# A nanobody against an anaerobic ribonucleotide reductase activator

The surface this nanobody covers is a strand and loop near the target's N-terminus, together with nearby helices. The target is the bacterial anaerobic ribonucleoside-triphosphate reductase-activating protein. All structures and outcomes here are computed, and none is measured.

Target sequence: MDTQIRIAGIIKESIVDGPGIRMVVFAQGCKHNCPGCHNPQTHSFEGGTLVPIDHILEIARKNPLLDGITLSGGEPFEQAEALAVLAREAKKLHLDVMTYTGYTYEYLVAKASDHKGWKDLLDESDILVDGRFELDKRNLLLKFRGSENQRIIDLKKTRESGKVVEVSWK

Starting nanobody: QVQLVESGGGLVQSGDSLRLSCTASGRLSDFFNTGWYRQAPGKRRELVADISSIGIIYYADSVKGRFTISRDNTKDTVYLQMNSLKPEDTAVYYCNAFDITSIEDYWGKGTQVTVSS

Backbone model:
């Protein structure tokens, strides 16, 4: 499959964008227009670079220390079909998948039938960080999120229980 | 093939500043990522700072707040401003440019930074 993703950047190895050692893929394109957004350059849907998924997977294969891949950037769910394919293939490489979104989990589930790839991307993700960045709730001490309204959701446990289960950092 | 040439390293004292420069023989803006890695003796090479083609910036936790990466596309040069240097910053600093189309990294030869206490 020659699936492509429009991306704004890749960090090949990060310890600050999720648990363990992660490759971070920044999706290009976002409609949320959050005040104080950390990456306003990712908002345009015509910026960035179209990159085949196979290239991203090859970059990941070259680093055997990776524990997972983090999908971030603008809004990953605007390219959910392609990112679901990337997530599925990454999991075949034994990489877990953490996905950031400006939507809430409830909104994504409620609207999944109207948006191709949304269910698939949720199903292929292990952790979801949901919610818009809110400048008035910014807290620089938070791990893996920028503002207090955002949640870190364990999607495996959430799918099993039928209710949102947040990650516990004990 | 693009060649990357670093400059600006040297011997300095703890608390000092240095500015590293890396000049490319081709258009630096054509690369997906450009940035700086470092390698201390006996350790693996580590990413210090990175800037994407559209300006997404990453810093390692150990340098955040002290180091600043910037890029001047008119000079095809990427800079690393290193403030409040510590002995732990002692390393060879390498410029890197990454071409996502060919999945190739290009490396400079490195410049030594030594920080004495």
């Amino acid at each position: 499959m020659d699936t492509q993703i429009r991306i704004a950047g890749i960090i090949k190895e990060s310890i600050v964008d999720g648990p363990g050692i992660r490759m971070v893929v920044f999706a290009q394109g976002c409609k949320h227009n959050c005040p104080g957004c950390h990456n306003p350059q990712t908002h345009s849907f015509e910026g960035g670079t179209l990159v085949p998924i196979d290239h991203i997977l090859e970059i990941a294969r070259k680093n055997p220390l990776l524990d997972g891949i983090t999908l971030s950037g603008g809004e990953p769910f605007e390219q959910a079909e392609a990112l679901a394919v990337l997530a599925r293939e990454a999991k075949k490489l034994h990489l877990d998948v953490m996905t950031y979104t400006g939507y809430t989990y409830e909104y994504l589930v409620a609207k999944a039938s109207d948006h191709k790839g949304w269910k698939d991307l949720l199903d292929e993700s292990d952790i979801l960080v949901d919610g818009r960045f809110e400048l008035d709730k910014r807290n620089l001490l938070l791990k893996f999120r920028g503002s207090e309204n955002q949640r870190i959701i364990d999607l495996k446990k959430t799918r099993e229980s039928g209710k949102v289960v947040e990650v516990s950092w004990k | 093939q693009v060649q990357l040439v670093e400059s600006g390293g040297g011997l300095v004292q703890s608390g000092d500043s240095l500015r590293l420069s890396c000049t490319a023989s081709g258009r630096l803006s054509d690369f997906f990522n450009t940035g700086w890695y470092r390698q201390a003796p006996g350790k693996r090479r580590e990413l210090v700072a990175d800037i994407s083609s559209i300006g997404i910036i990453y810093y390692a936790d150990s340098v955040k707040g002290r180091f600043t990466i910037s890029r001047d596309n008119t000079k095809d040069t990427v800079y690393l401003q290193m403030n409040s240097l510590k002995p732990e910053d002692t390393a060879v600093y390498y410029c890197n440019a990454f071409d996502i189309t060919s999945i190739e990294d290009y490396w400079g030869k490195g410049t030594q930074v030594t920080v004495s206490s």

Numbering runs sequentially along each chain, without an antibody scheme. All mutations are in the nanobody, and each mutant is compared with the reference, the best design so far.

## Across the three CDRs

What does F32P do in CDR1?

Result: It ranks far worse. The binder's Phe32 lies against target Ile7, Gly9, Ile10 and Thr49, whereas the mutant has no reliable pose. Proline probably covers too little of this patch and may distort the loop.

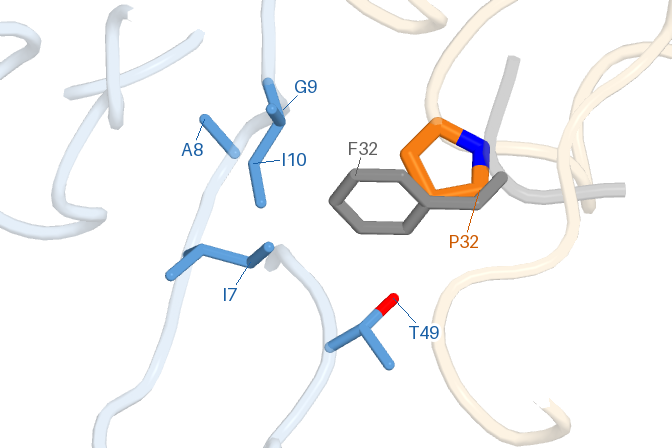
F32P beside target Ile7, Gly9, Ile10 and Thr49, with the old side chain gray, the new one orange and target residues blue. In every panel, a dashed line is a polar contact in that particular model; the text counts only contacts that most of the models share.

How does I54A fare in CDR2?

Result: It is predicted to strengthen binding and becomes the reference. Isoleucine touches target Ala8 and Gln41, while alanine touches only Ala8. Losing a contact does not explain the gain, though a smaller side chain may let the loop settle more easily.

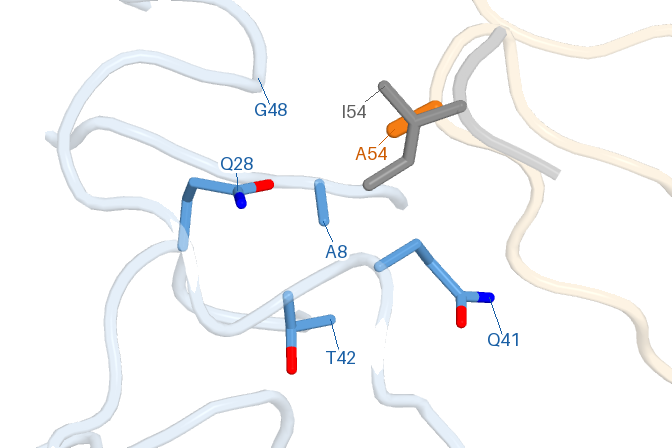
I54A near target Ala8, Gln41 and Thr42.

What follows from I103P in CDR3?

Result: The mutant is inferior by the score. Proline still meets target His55 and Glu58, but loses both the packing and the backbone hydrogen bond that isoleucine has with target Lys62. These losses seem to outweigh a new contact between binder Phe32 and target Ala8.

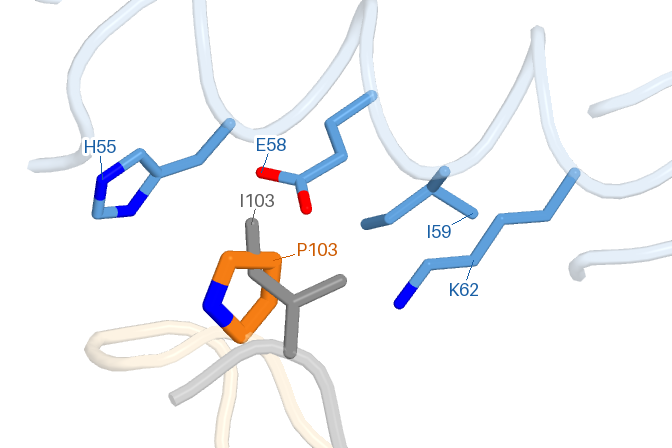
I103P with target His55, Glu58 and Lys62.

## The flanks of the interface, in CDR2 and CDR3

What is the effect of I56N in CDR2?

Result: It is predicted to impair binding severely. Isoleucine rests on target Ala8, Phe26, Asn39 and Gln41, and asparagine keeps only Ala8 and Gln41. Binder Leu47 picks up target Ile11, but the binder's Ala54 and Gly55 lose their hold on target Ala8 and Gln41, respectively. A polar amide probably makes a poor partner for the Phe26 ring.

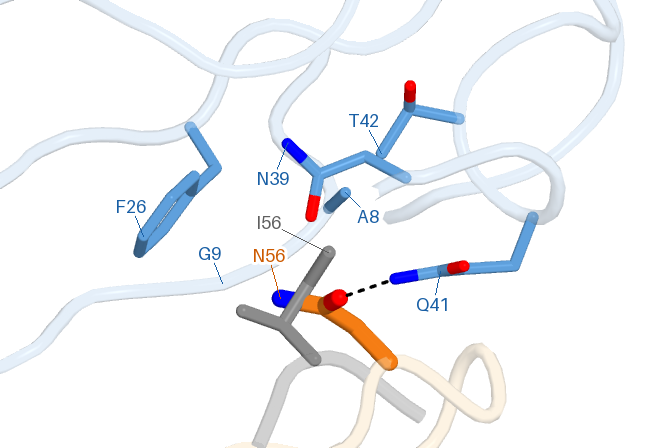
I56N among target Ala8, Phe26, Asn39 and Gln41.

And Y58H, two residues along?

Result: It ranks about level, and the reference stays. Tyrosine spans target Ile11, Ser14 and Val16, while histidine reaches only Ile11. Binder Asn33 also loses its hydrogen bond to the target's Ile10 backbone. The contacts do not explain why this costs so little.

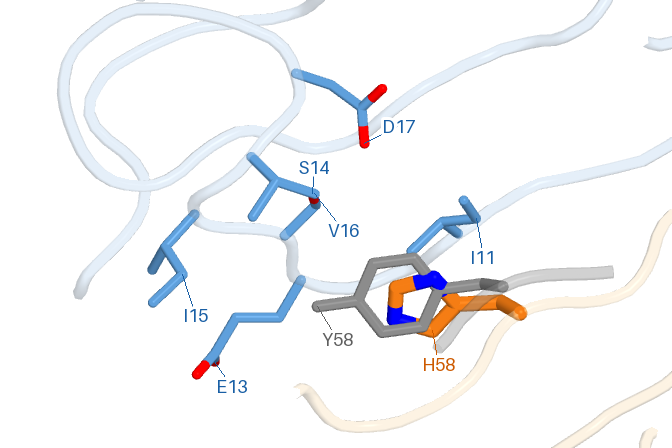
Y58H beside target Ile11, Ser14 and Val16.

How does CDR3 respond to I100E?

Result: The mutant is far inferior by the score, and cannot be placed with confidence. Binder Ile100 nestles against target Val51 and Ile59, and its backbone hydrogen-bonds to target His55. Burying a carboxylate among those nonpolar side chains is probably costly.

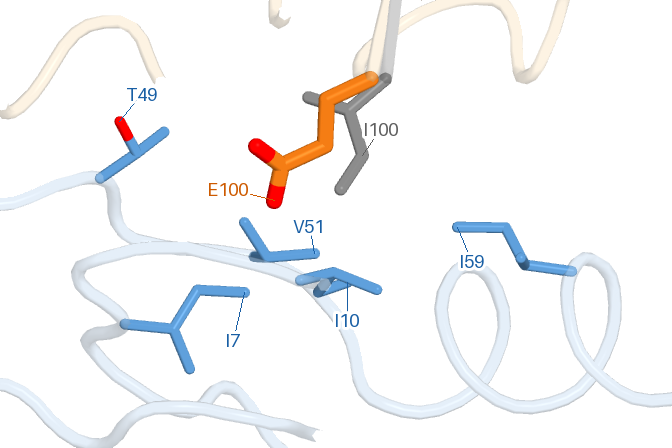
I100E laid onto the earlier design's pose, near target Ile7, Val51 and Ile59.

What happens with I103Y?

Result: Binding is predicted to weaken greatly. Isoleucine sits against target His55, Glu58 and Lys62, with a backbone hydrogen bond to the last. The tyrosine mutant yields no dependable pose, so a poor fit of the ring against this helix is only a guess.

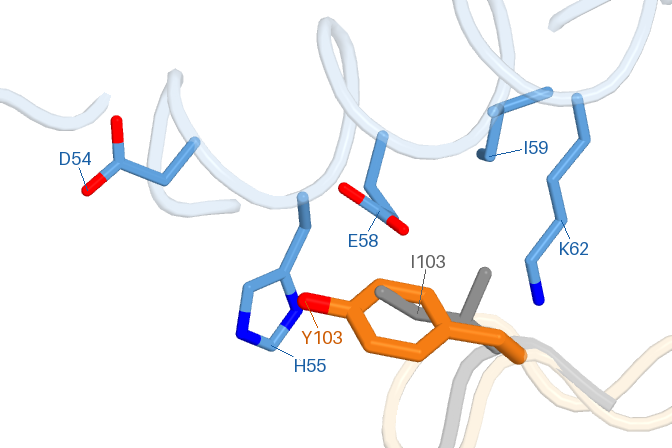
I103Y with target His55, Glu58 and Lys62.

## CDR2 along the target's strand

What comes of D50L?

Result: It ranks better and is carried forward alongside I54A. Aspartate only grazes target Ile10, whereas leucine packs against target Ile11. Binder Tyr58 gains a hydrogen bond to target Ser14, although binder Ile100 loses contact with target Ile59. The likely benefit is that a hydrocarbon replaces a charge beside a nonpolar stretch of strand.

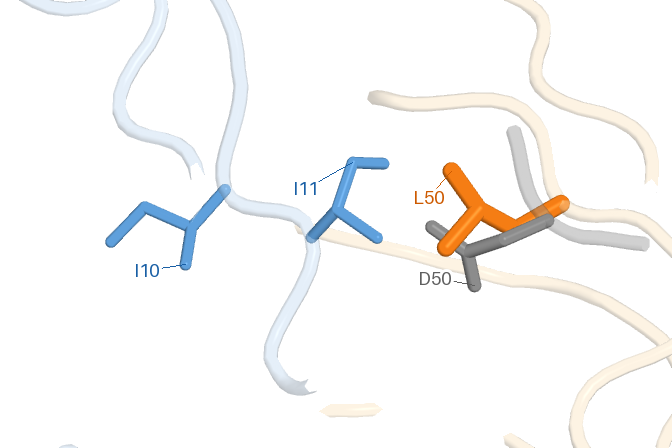
D50L facing target Ile10 and Ile11.

How does S52N compare?

Result: It ranks much worse. Serine and asparagine both hydrogen-bond to the backbone of target Ala8, but in the mutant, binder Ile56 loses contact with target Asn39. That seems little for so large a drop. The bigger amide may keep the bond only by displacing the loop.

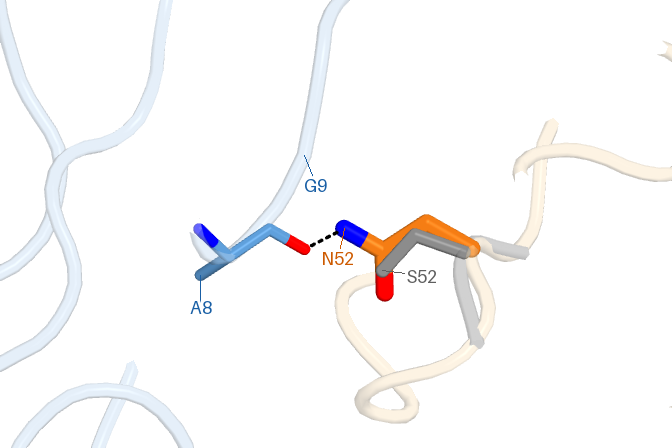
S52N next to target Ala8 and Gly9.

What does L50E bring?

Result: It is predicted to weaken binding sharply. Leucine's packing on target Ile11 gives way to glancing contacts with target Ile10, Ile11 and Lys12, and no salt bridge forms with the lysine. Binder Tyr58 loses its bond to target Ser14, and binder Asp61 leaves target Val16. As with aspartate, an acid appears ill suited here.

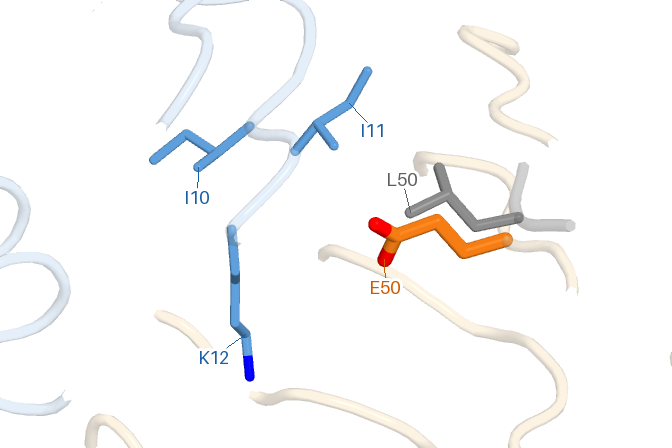
L50E near target Ile10, Ile11 and Lys12.

## CDR3 at the helix, CDR2 at the strand and loops

How does I103Y fare now that the binder carries Leu50?

Result: It again ranks far worse. This time there is a pose, in which tyrosine meets target His55 and Glu58 as isoleucine does, but the backbone hydrogen bond to target Lys62 is gone. Binder Ile100 regains target Ile59, evidently without making up the loss. Proline also lacks the Lys62 bond, which suggests that it matters.

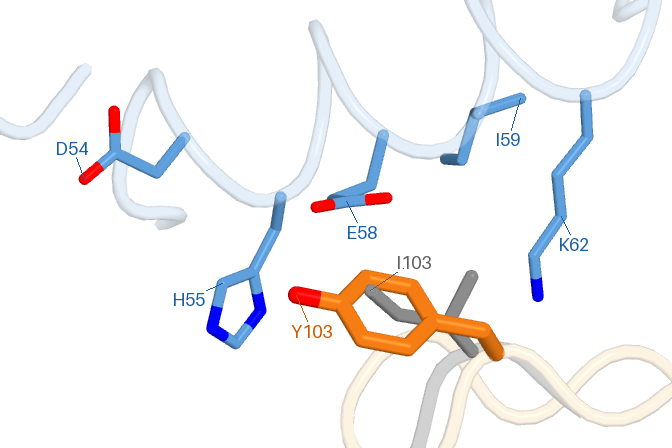
I103Y in the Leu50 design, with target His55, Glu58 and Lys62.

What about F98T, also in CDR3?

Result: A large impairment of binding is predicted. Binder Phe98 lies against target Lys12 and Ile59, and with threonine the pose becomes uncertain. The short, polar side chain probably cannot span both residues.

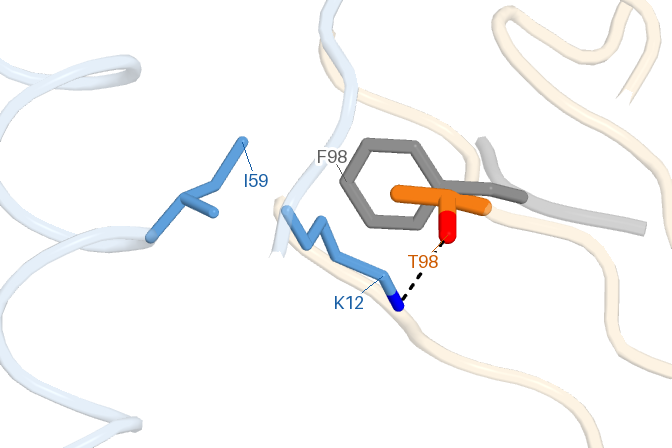
F98T with target Lys12 and Ile59.

Where does Y58L leave CDR2?

Result: This mutant is greatly inferior by the score. Tyrosine packs on target Ile11 and Val16 and hydrogen-bonds to Ser14, while leucine retains only Ile11. Binder Leu50 and Ile56 also lose target Ile11 and Phe26, respectively. Histidine's similarly narrow reach was tolerated, so a flat, polar ring may be what counts, although histidine was tried before D50L brought the Ser14 bond.

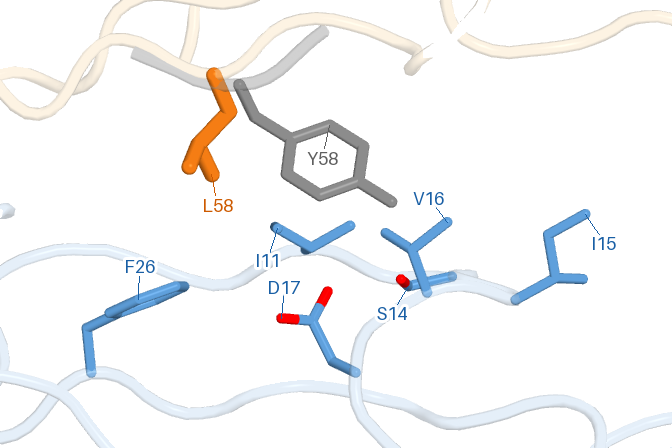
Y58L beside target Ile11, Ser14 and Val16.

What does I56L change?

Result: It is predicted to improve binding and joins I54A and D50L in the reference. Leucine keeps isoleucine's contacts with target Ala8, Phe26 and Asn39 but gives up Gln41 and Thr42. Binder Tyr58 trades target Val16 for packing on Phe26 and a hydrogen bond to Asp17. Unlike asparagine, leucine stays hydrophobic, and its different branching may help the tyrosine settle.

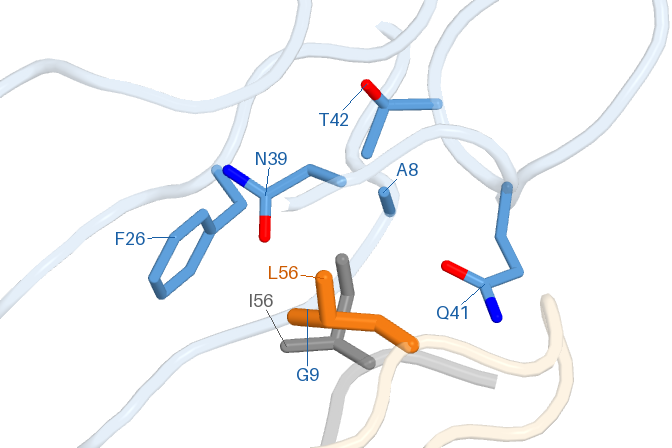
I56L among target Ala8, Phe26, Asn39, Gln41 and Thr42.

How does D105Y play out in CDR3?

Result: It ranks far worse, with no trustworthy pose. Binder Asp105 forms a salt bridge with target Lys12. Neutral tyrosine cannot replace this pairing, which probably helps anchor the loop.

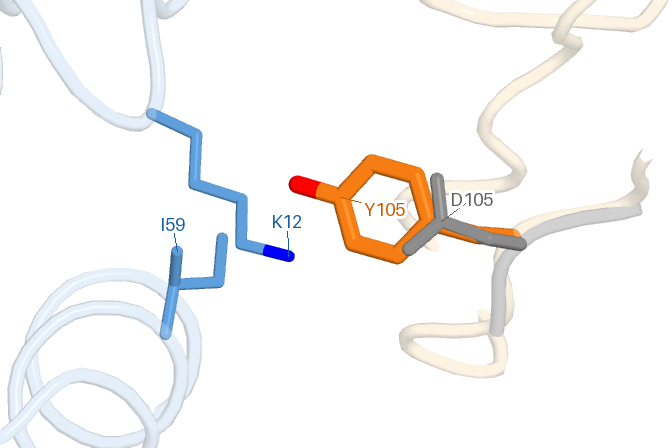
D105Y near target Lys12 and Ile59.

What is the outcome of L50Y?

Result: Binding is predicted to weaken. Tyrosine keeps leucine's contact with target Ile11, and adds both packing and a hydrogen bond at target Ile10, the bond going to its backbone. However, binder Tyr58 loses target Asp17 and Phe26. The bulkier ring seems to gain contacts at its neighbour's expense.

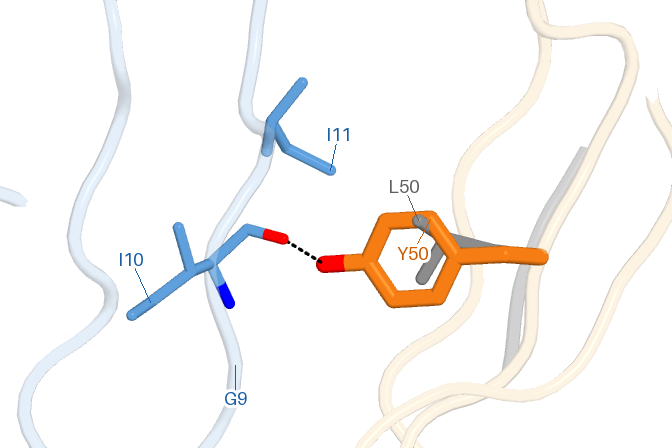
L50Y against target Gly9, Ile10 and Ile11.

## What this target wants

The best design is D50L+I54A+I56L. It ranks far better than the start, and its interface is predicted with confidence.

Final nanobody: QVQLVESGGGLVQSGDSLRLSCTASGRLSDFFNTGWYRQAPGKRRELVALISSAGLIYYADSVKGRFTISRDNTKDTVYLQMNSLKPEDTAVYYCNAFDITSIEDYWGKGTQVTVSS

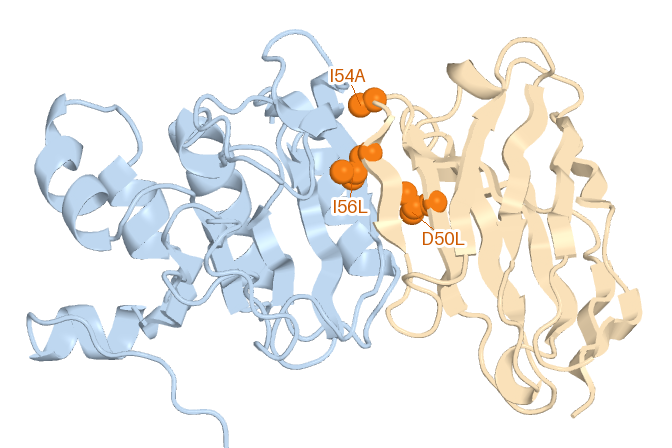
The final complex, with the target pale blue, the binder pale orange and the side chains of D50L+I54A+I56L as orange spheres.

Along the target's strand, the predictions favor nonpolar cover: binder Phe32 over target Ile7 and Ile10, Leu50 on target Ile11, and Leu56 against target Ala8 and Phe26. They prefer small side chains beside target Ala8, namely the binder's hydrogen-bonding Ser52 and its Ala54. Binder position 58 appears to need a polar ring, with tyrosine reaching target Ser14 and Asp17.

In CDR3, they favor Phe98 against target Lys12 and Ile59, Ile100 on target Val51, and Ile103 with its backbone bond to target Lys62. The acidic Asp105 pairs with target Lys12.

The binder changes they disfavor are acids at 50 or 100, asparagine at 52 or 56, proline at 32 or 103, tyrosine at 50, 103 or 105, and loss of the ring at 58 or 98. Extra contacts at the mutated residue do not guarantee stronger predicted binding, so check what its neighbours gain or lose.